Mutating a minibinder against a DUF6778 family protein

Target, a DUF6778 family protein from Tateyamaria sp. (possibly a single domain of it): MALAAVGALAACASTPQVETSLASTLLVTEVRSSTTVQRTETALPKDQITQVAQAKVSSALKSANPSGSRPVRAEMVVTQFYIANPIAGALLGSSVSSISTEITLVDAATGDVVTPAFKVIGHTEARPTILGAAAIKSPNQELEIITNDLANEAKFAIYGN

Starting binder, 83 residues: HPRQALNILLEAPDGDDYQFFAASDEGFDPDELRDKLREFFSNLEKIVGSVSGVSVQIDVVAPTEADADDIEDIAKDVIAEFQ

Computed backbone of the complex, before any changes:
């Protein structure tokens, strides 16, 4: 039987994932990213997606709480991404690009886990089936949108703002 | 920040990627979500021939773990209808 693998789920990114009093102490000094994505045929190279995500999330998190007294590193794993395809969008009504990550906060000095992994997802807005196909931007523009959204969602997941 | 979102990444054996995405600020109506999922997988089956070989990764965002589990269960139930 050629069964498809079903991915794990559950992160609750619609609310902050770090308790407020803890979050207020944290200064993110570095974001390291990697990927567990296995597929080989992607709209953009996996390394490009990972590096752009790292840059955007790093910029957002390093500036989010500059007075934080406890240095931490964010370990971000890109677990899934999809760049919207105009042909598939027209046929299936799928017009959203997305990037899914798991972020663990670790003490910058010791590597000890400060906050266990939580899921953060960045995505474009939903676009109508026919108009959505016309509204889908180039792969690089789509990547810019989803990684900017990912950065905002990561900041919210940690700091609530 | 949508209250609930469901993102399913699909990789067909030929290497092509497909995606189902839905979000709701107010929460999904379970019957409506099932109908949208069935329509999507029915159309996907016409394109790829058989969904049984399609690799599936499900991501869910919801206010609680219980809400997330409910959404995932709906997705898994519909996927099982086609696999």
């Amino acid at each position: 039987m050629a069964l498809a693998a079903v991915g794990a789920l559950a992160a609750c990114a619609s609310t902050p994932q770090v308790e407020t009093s803890l979050a207020s102490t944290l200064l993110v000094t570095e974001v390291r990213s990697s990927t567990t994505v296995q597929r080989t045929e992607t709209a953009l190279p996996k390394d490009q997606i990972t590096q752009v995500a790292q840059a955007k999330v790093s910029s957002a998190l390093k500036s989010a709480n500059p007075s934080g007294s406890r240095p931490v590193r964010a370990e971000m794993v890109v677990t899934q991404f999809y760049i919207a395809n105009p042909i598939a969008g027209a046929l299936l009504g799928s017009s959203v690009s997305s990037i899914s990550t798991e972020i663990t906060l670790v003490d910058a000095a010791t590597g000890d886990v400060v906050t266990p992994a939580f899921k953060v997802i960045g995505h474009t807005e939903a676009r109508p089936t026919i108009l959505g196909a016309a509204a889908i931007k180039s792969p690089n523009q789509e990547l810019e949108i989803i990684t900017n959204d990912l950065a905002n969602e990561a900041k919210f997941a940690i700091y609530g703002n | 920040h949508p209250r609930q979102a469901l993102n399913i990444l699909l990789e067909a054996p030929d290497g092509d990627d497909y995606q189902f995405f839905a979000a709701s600020d107010e929460g999904f109506d379970p019957d409506e979500l099932r109908d949208k999922l069935r329509e999507f997988f029915s159309n996907l089956e016409k394109i790829v021939g058989s969904v049984s070989g399609v690799s599936v990764q499900i991501d869910v965002v919801a206010p609680t773990e219980a809400d997330a589990d409910d959404i995932e269960d709906i997705a898994k139930d519909v996927i099982a209808e086609f696999q």

The site centred on target strands carrying Q80, Y82, S98, S100, K119, I121 and H123. Around them lay helical residues L91, L92, E153 and F156, and loop residues including S14, R39, S94 and V96. The starting binder met this surface with three strands, its first helix and nearby loops. All structures here were computed, as was every verdict on whether binding strengthened, weakened or held, and nothing was measured. Each round mutated the current lead and was compared with it.

Round 1. The binder received S to F at position 55 and V to M at position 60. Predicted affinity was essentially unchanged, and the starting design remained the current lead. In a binder loop, S55 had grazed target A4 and A5, whereas F55 rested against A5. On the third strand, M60 only brushed the target around L9 and A10, much as V60 had. Extra hydrophobic bulk near the target's N-terminus apparently added little.

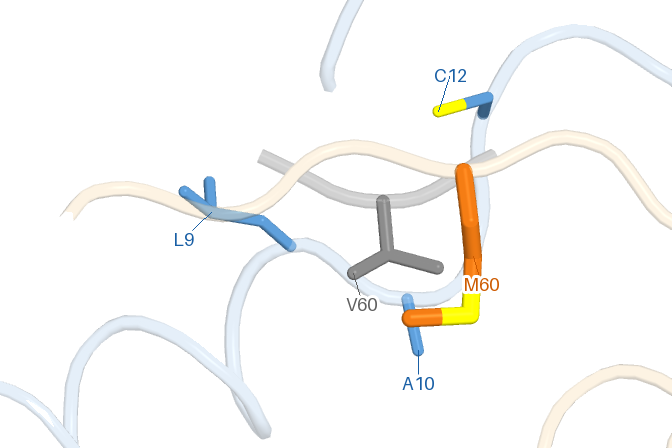
V to M at binder position 60 near target L9, A10 and C12, with the old side chain gray, the new one orange and target residues blue. Throughout, dashed lines are the polar contacts of just the one model drawn; only those that persist from model to model count as bonds in the text.

Round 2. F to I at position 40, in the binder's first helix, lowered predicted affinity and was dropped. F40 had packed against target L92, which I40 hardly reached. The binder shifted, and its L44 lost contact with L92 too. Isoleucine is hydrophobic but shorter than phenylalanine, so the loss probably reflected reach and shape.

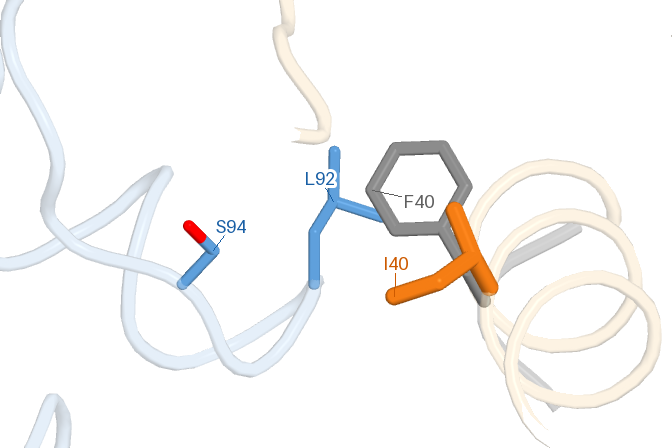
F to I at binder position 40, with target L92 and S94.

Round 3. With N to R at position 43, the binder was predicted to bind more tightly, and this variant became the current lead. N43, a helical turn from F40, had only skimmed target L91 and L92, while R43 lay against L92. Arginine's long aliphatic stem can cover a leucine while its charged tip stays in water, which may explain the gain.

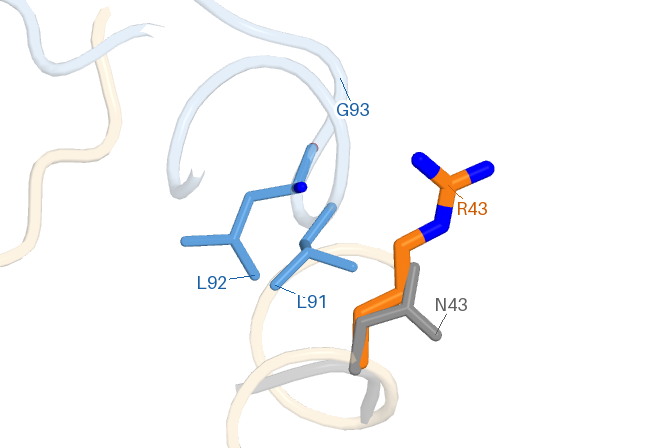
N to R at binder position 43, with target L91, L92 and G93.

Round 4. Four mutations went in together: Y to I at position 18, Q to M at position 19, R to V at position 43 and D to W at position 59. Predicted affinity fell sharply, and all were discarded. On the binder's second strand, Y18 had covered target A88 and L92, but I18 merely grazed L92. M19 kept contact with target Y82 and added V96, but lacked the hydrogen bond Q19 had made to S98. V43 still met L92. On the third strand, W59 gave up the aspartate's hydrogen bond to target S100 and salt bridge to K119 for glancing contacts. The binder also moved. The lost polar pairs were plausible causes, though no single mutation could be blamed.

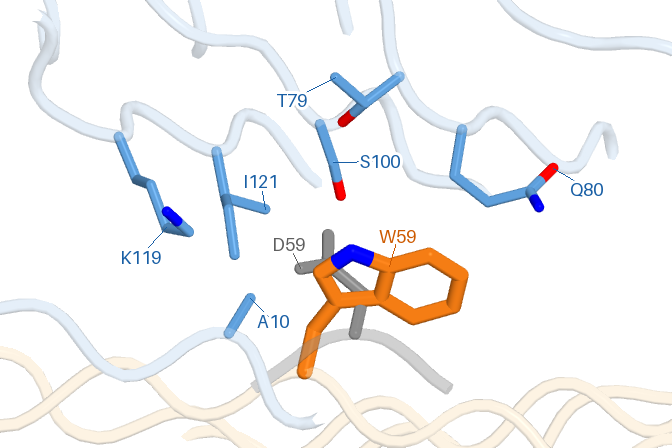
D to W at binder position 59, with target residues including Q80, S100 and K119.

Round 5. The mutations were F to V at position 40 and T to S at position 64. The variant was predicted to bind more weakly and was set aside. Neither residue at loop position 64 had a steady target contact. V40 scarcely touched target L92, and binder L44 and I47 both lost their hold on it. New contacts from binder E11 to target R39 and from Q19 to V96 did not compensate. Together with round 2, this suggested that smaller branched residues could not replace the ring at position 40.

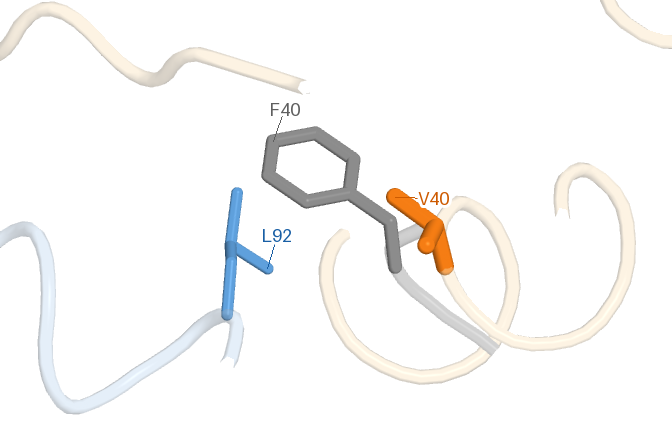
F to V at binder position 40, with target L92.

Round 6. A to V at position 5 and L to N at position 9 changed the binder's first strand. Predicted affinity rose, and both entered the current lead. A5 had made no steady contact, while V5 lightly touched target I121. Binder L9 had leaned on target R39, Q80 and Y82, but N9 kept only Q80, and binder N7 lost its hydrogen bond to S98. The contacts did not explain the improvement, and neither mutation was tested alone.

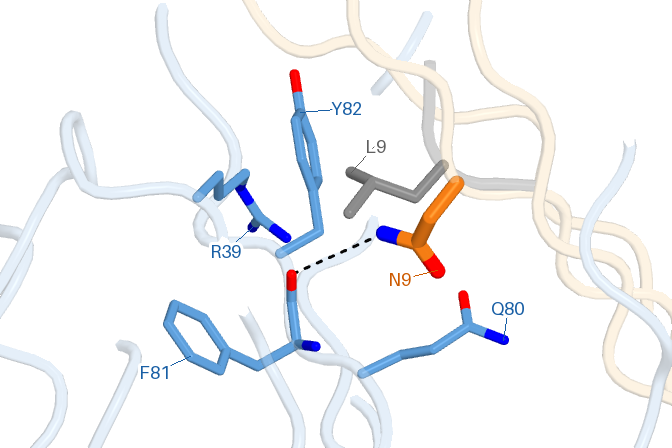
L to N at binder position 9, with target R39, Q80, F81 and Y82.

Round 7. After L to A at position 10, also on the first strand, predicted affinity fell, so the leucine stayed. Neither side chain had a steady target contact, and the new contacts elsewhere, including a backbone hydrogen bond from binder I58 to target L9, did not account for a loss. Strand side chains alternate faces, so L10 may have pointed inward and supported the binder's own core.

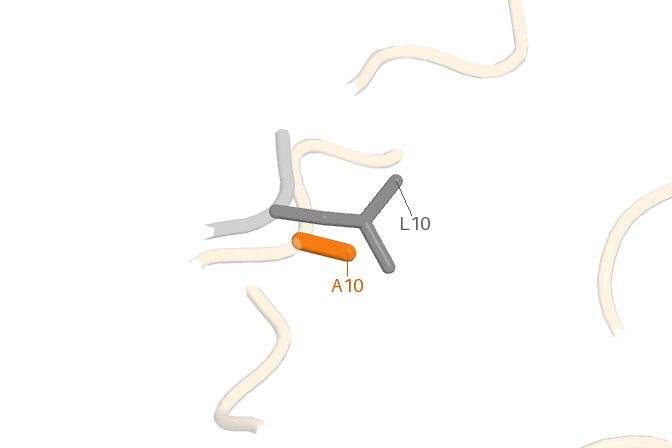
L to A at binder position 10, with no target residue close enough to draw.

Round 8. N to A at position 7 raised predicted affinity and was carried forward. This first-strand asparagine had originally hydrogen-bonded to target Q80 and S98, but by now only brushed S98 and S100. A7 made no steady contact itself. However, binder Q19 gained a hydrogen bond to the backbone of target V96, and binder V61 settled against K119. Removing a polar group that lacked a good partner may have let the surrounding residues fit better.

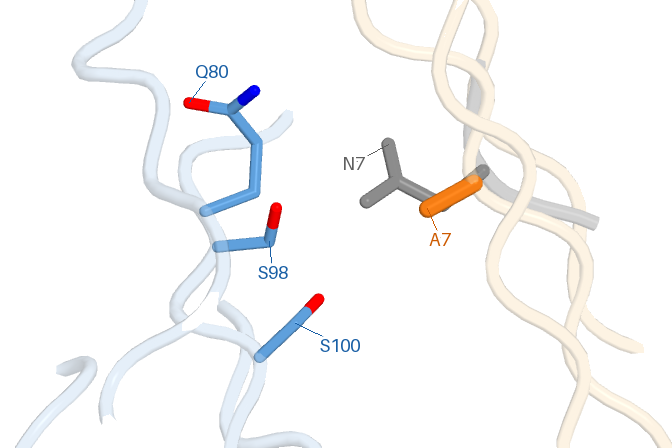
N to A at binder position 7, with target Q80, S98 and S100.

Round 9. I to V at position 47, in the first helix, left predicted affinity about level and was not adopted. I47 had contacted target L91 and L92, whereas V47 kept only L91. Binder Q19 lost its bond to the V96 backbone, while binder R3 gained a hydrogen bond to target H123 and a salt bridge to D149. These changes may have offset each other.

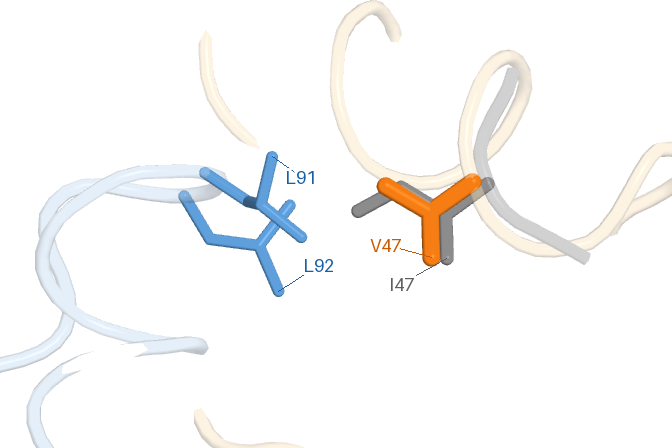
I to V at binder position 47, with target L91 and L92.

Round 10. This round combined Y to Q at position 18, K to Y at position 36, V to N at position 61 and P to Y at position 63. The variant was predicted to bind far more weakly and was discarded. It could not be placed reliably on the target, so its contacts were unknown. In the current lead, Y18 lay against target L92 and V61 against K119 and I121, while P63 grazed T15 and K36 had no steady contact. Turning two packing residues into polar amides may have been costly, but the four effects could not be separated.

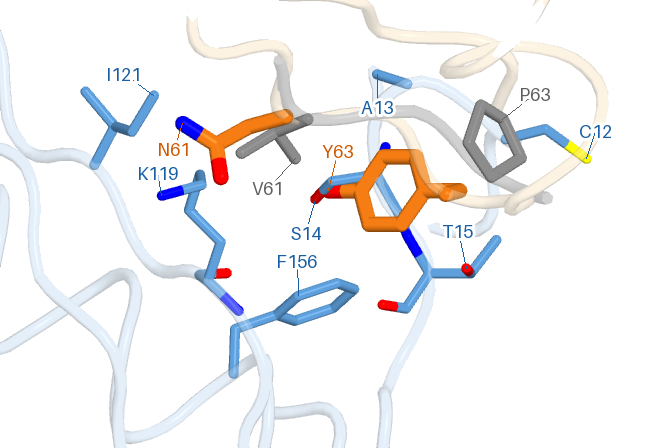
V to N at binder position 61 and P to Y at position 63, overlaid on the earlier design's pose, with target residues including T15, K119 and I121.

Round 11. F to Y at position 21, on the second strand, brought a steep fall in predicted affinity and was not kept. F21 had nestled against target V96, S98 and H123. Y21 retained V96 and H123 and even hydrogen-bonded to the histidine. Yet the binder shifted, losing both contacts gained in round 8, Q19 to target V96 and V61 to target K119. The site seemed unable to accept the extra hydroxyl without disturbing the wider fit.

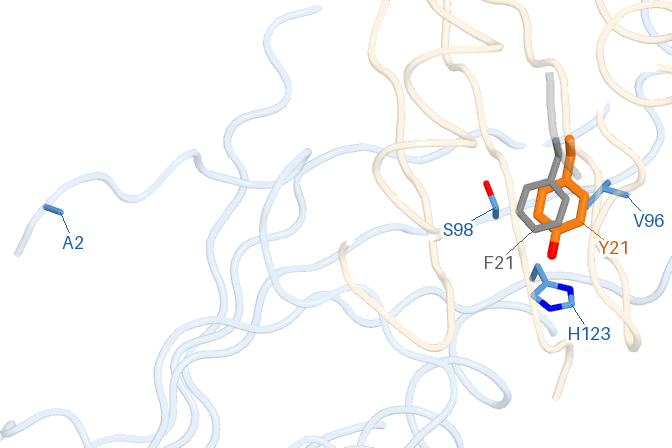
F to Y at binder position 21, with target A2, V96, S98 and H123.

Round 12. The mutation was D to F at position 25, in a binder loop. Predicted affinity dropped heavily, and the current lead stood. D25 had had no steady contact, and F25 only skimmed target G93, S94 and V96. The binder moved, and although its R3 gained contacts with target S14, H123 and D149, both E11 and D17 lost target R39, including the D17 salt bridge. The bulky ring may have displaced the binder without finding a pocket of its own.

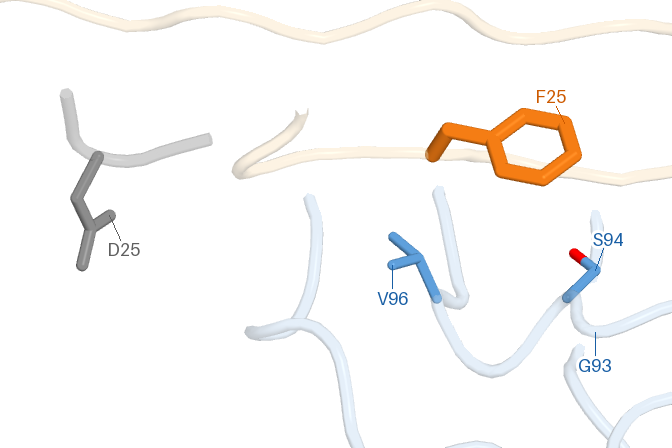
D to F at binder position 25, with the old binder overlaid on the new pose, beside target G93, S94 and V96.

Round 13. The binder took R to I at position 3, E to I at position 11, F to R at position 21 and R to K at position 43. Predicted binding was much weaker, and none was retained. R3 had grazed the target's C12 to S14 loop, while I3 lay against H123, E125 and A126. I11 lost the glutamate's contact with target R39. R21 left the V96 and H123 patch to hydrogen-bond with Q80 and S98 and rest on Y82. K43 bonded to the backbone of target L91 instead of covering L92. The binder shifted, and its Y18 also lost L92. As in round 11, new hydrogen bonds apparently failed to repay a disturbed fit, though here the blame could not be assigned.

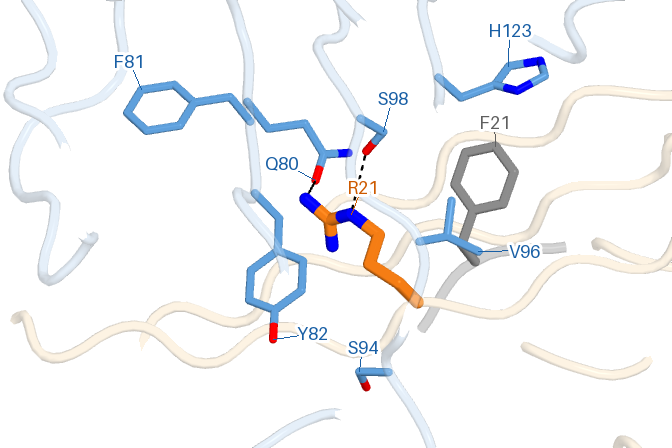
F to R at binder position 21, with target residues including Q80, Y82, V96, S98 and H123.

Round 14. The mutations were P to R at position 2, D to L at position 17, L to I at position 37 and V to P at position 56. This variant was predicted to bind more tightly and became the current lead. On the second strand, L17 gave up the aspartate's salt bridge to target R39 but still lay against R39 and Y82, and added Q80. A leucine could suit the ring and side-chain stems there. R2 only brushed target T15, losing the backbone hydrogen bond from P2 to S14, and positions 37 and 56 had no steady contact before or after. The binder shifted, its D59 packed less against target K119, and its R3 engaged H123 and D149. Similar R3 contacts had appeared without a net gain in rounds 9 and 12, and the credit belonged to the four mutations as a set.

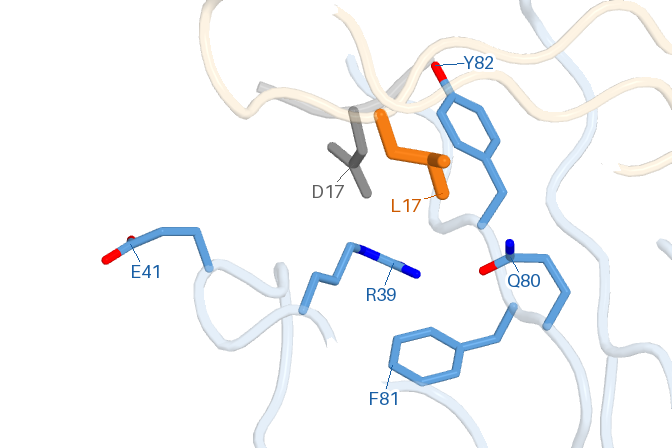
D to L at binder position 17, with target residues including R39, Q80 and Y82.

Round 15. A to G at position 23 was paired with R to W at position 43. Predicted affinity fell a long way, and both were dropped. On the second strand, G23 lost the alanine's light touch on target H123. W43 covered both L91 and L92, but binder Y18 lost L92, E11 lost R39, and Q19 lost its backbone hydrogen bond to S94. The indole may have crowded its neighbours, or glycine may have loosened the strand.

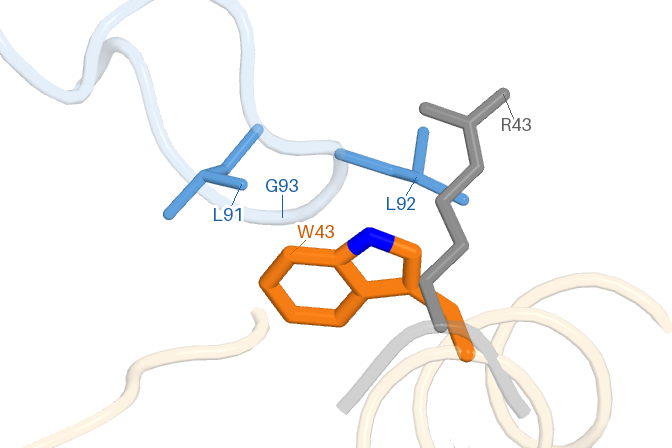
R to W at binder position 43, with target L91, L92 and G93.

The best design was that of round 14, which carried the mutations from rounds 3, 6, 8 and 14. Its interface was modelled with confidence, and it was predicted to bind far more tightly than the starting binder.

Final binder: HRRQVLAINLEAPDGDLYQFFAASDEGFDPDELRDKIREFFSRLEKIVGSVSGVSPQIDVVAPTEADADDIEDIAKDVIAEFQ

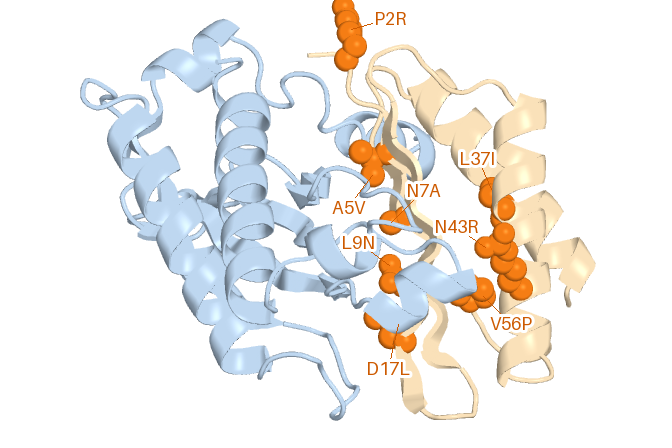
The whole final complex, with the target pale blue, the binder pale orange and side chains that differ from the start as orange spheres.

The predictions favored a binder that enclosed target L91 and L92, using Y18, F40, R43, L44 and I47. Position 40 did better with an aromatic ring than with isoleucine or valine, position 43 did better with arginine than asparagine, and position 47 tolerated valine. Against the target's strands, they favored phenylalanine at binder position 21 for V96, S98 and H123, and a small alanine at position 7. Leucine at 17, facing R39, Q80 and Y82, and V5 and N9 were supported only in combination with other mutations.

The best model also kept binder V61 against target K119 and I121, along with a polar network: Q19 to S94, V96 and S98, Q57 to T79 and Q80, D59 to S100 and K119, and H1 and R3 to the region of H123, D149 and E153. These positions were not tested singly. The predictions argued against adding a hydroxyl at 21, placing phenylalanine at 25 or trimming L10, even though that leucine had no steady target contact. Overall, they favored preserving the fit of the whole interface over gaining any one new contact.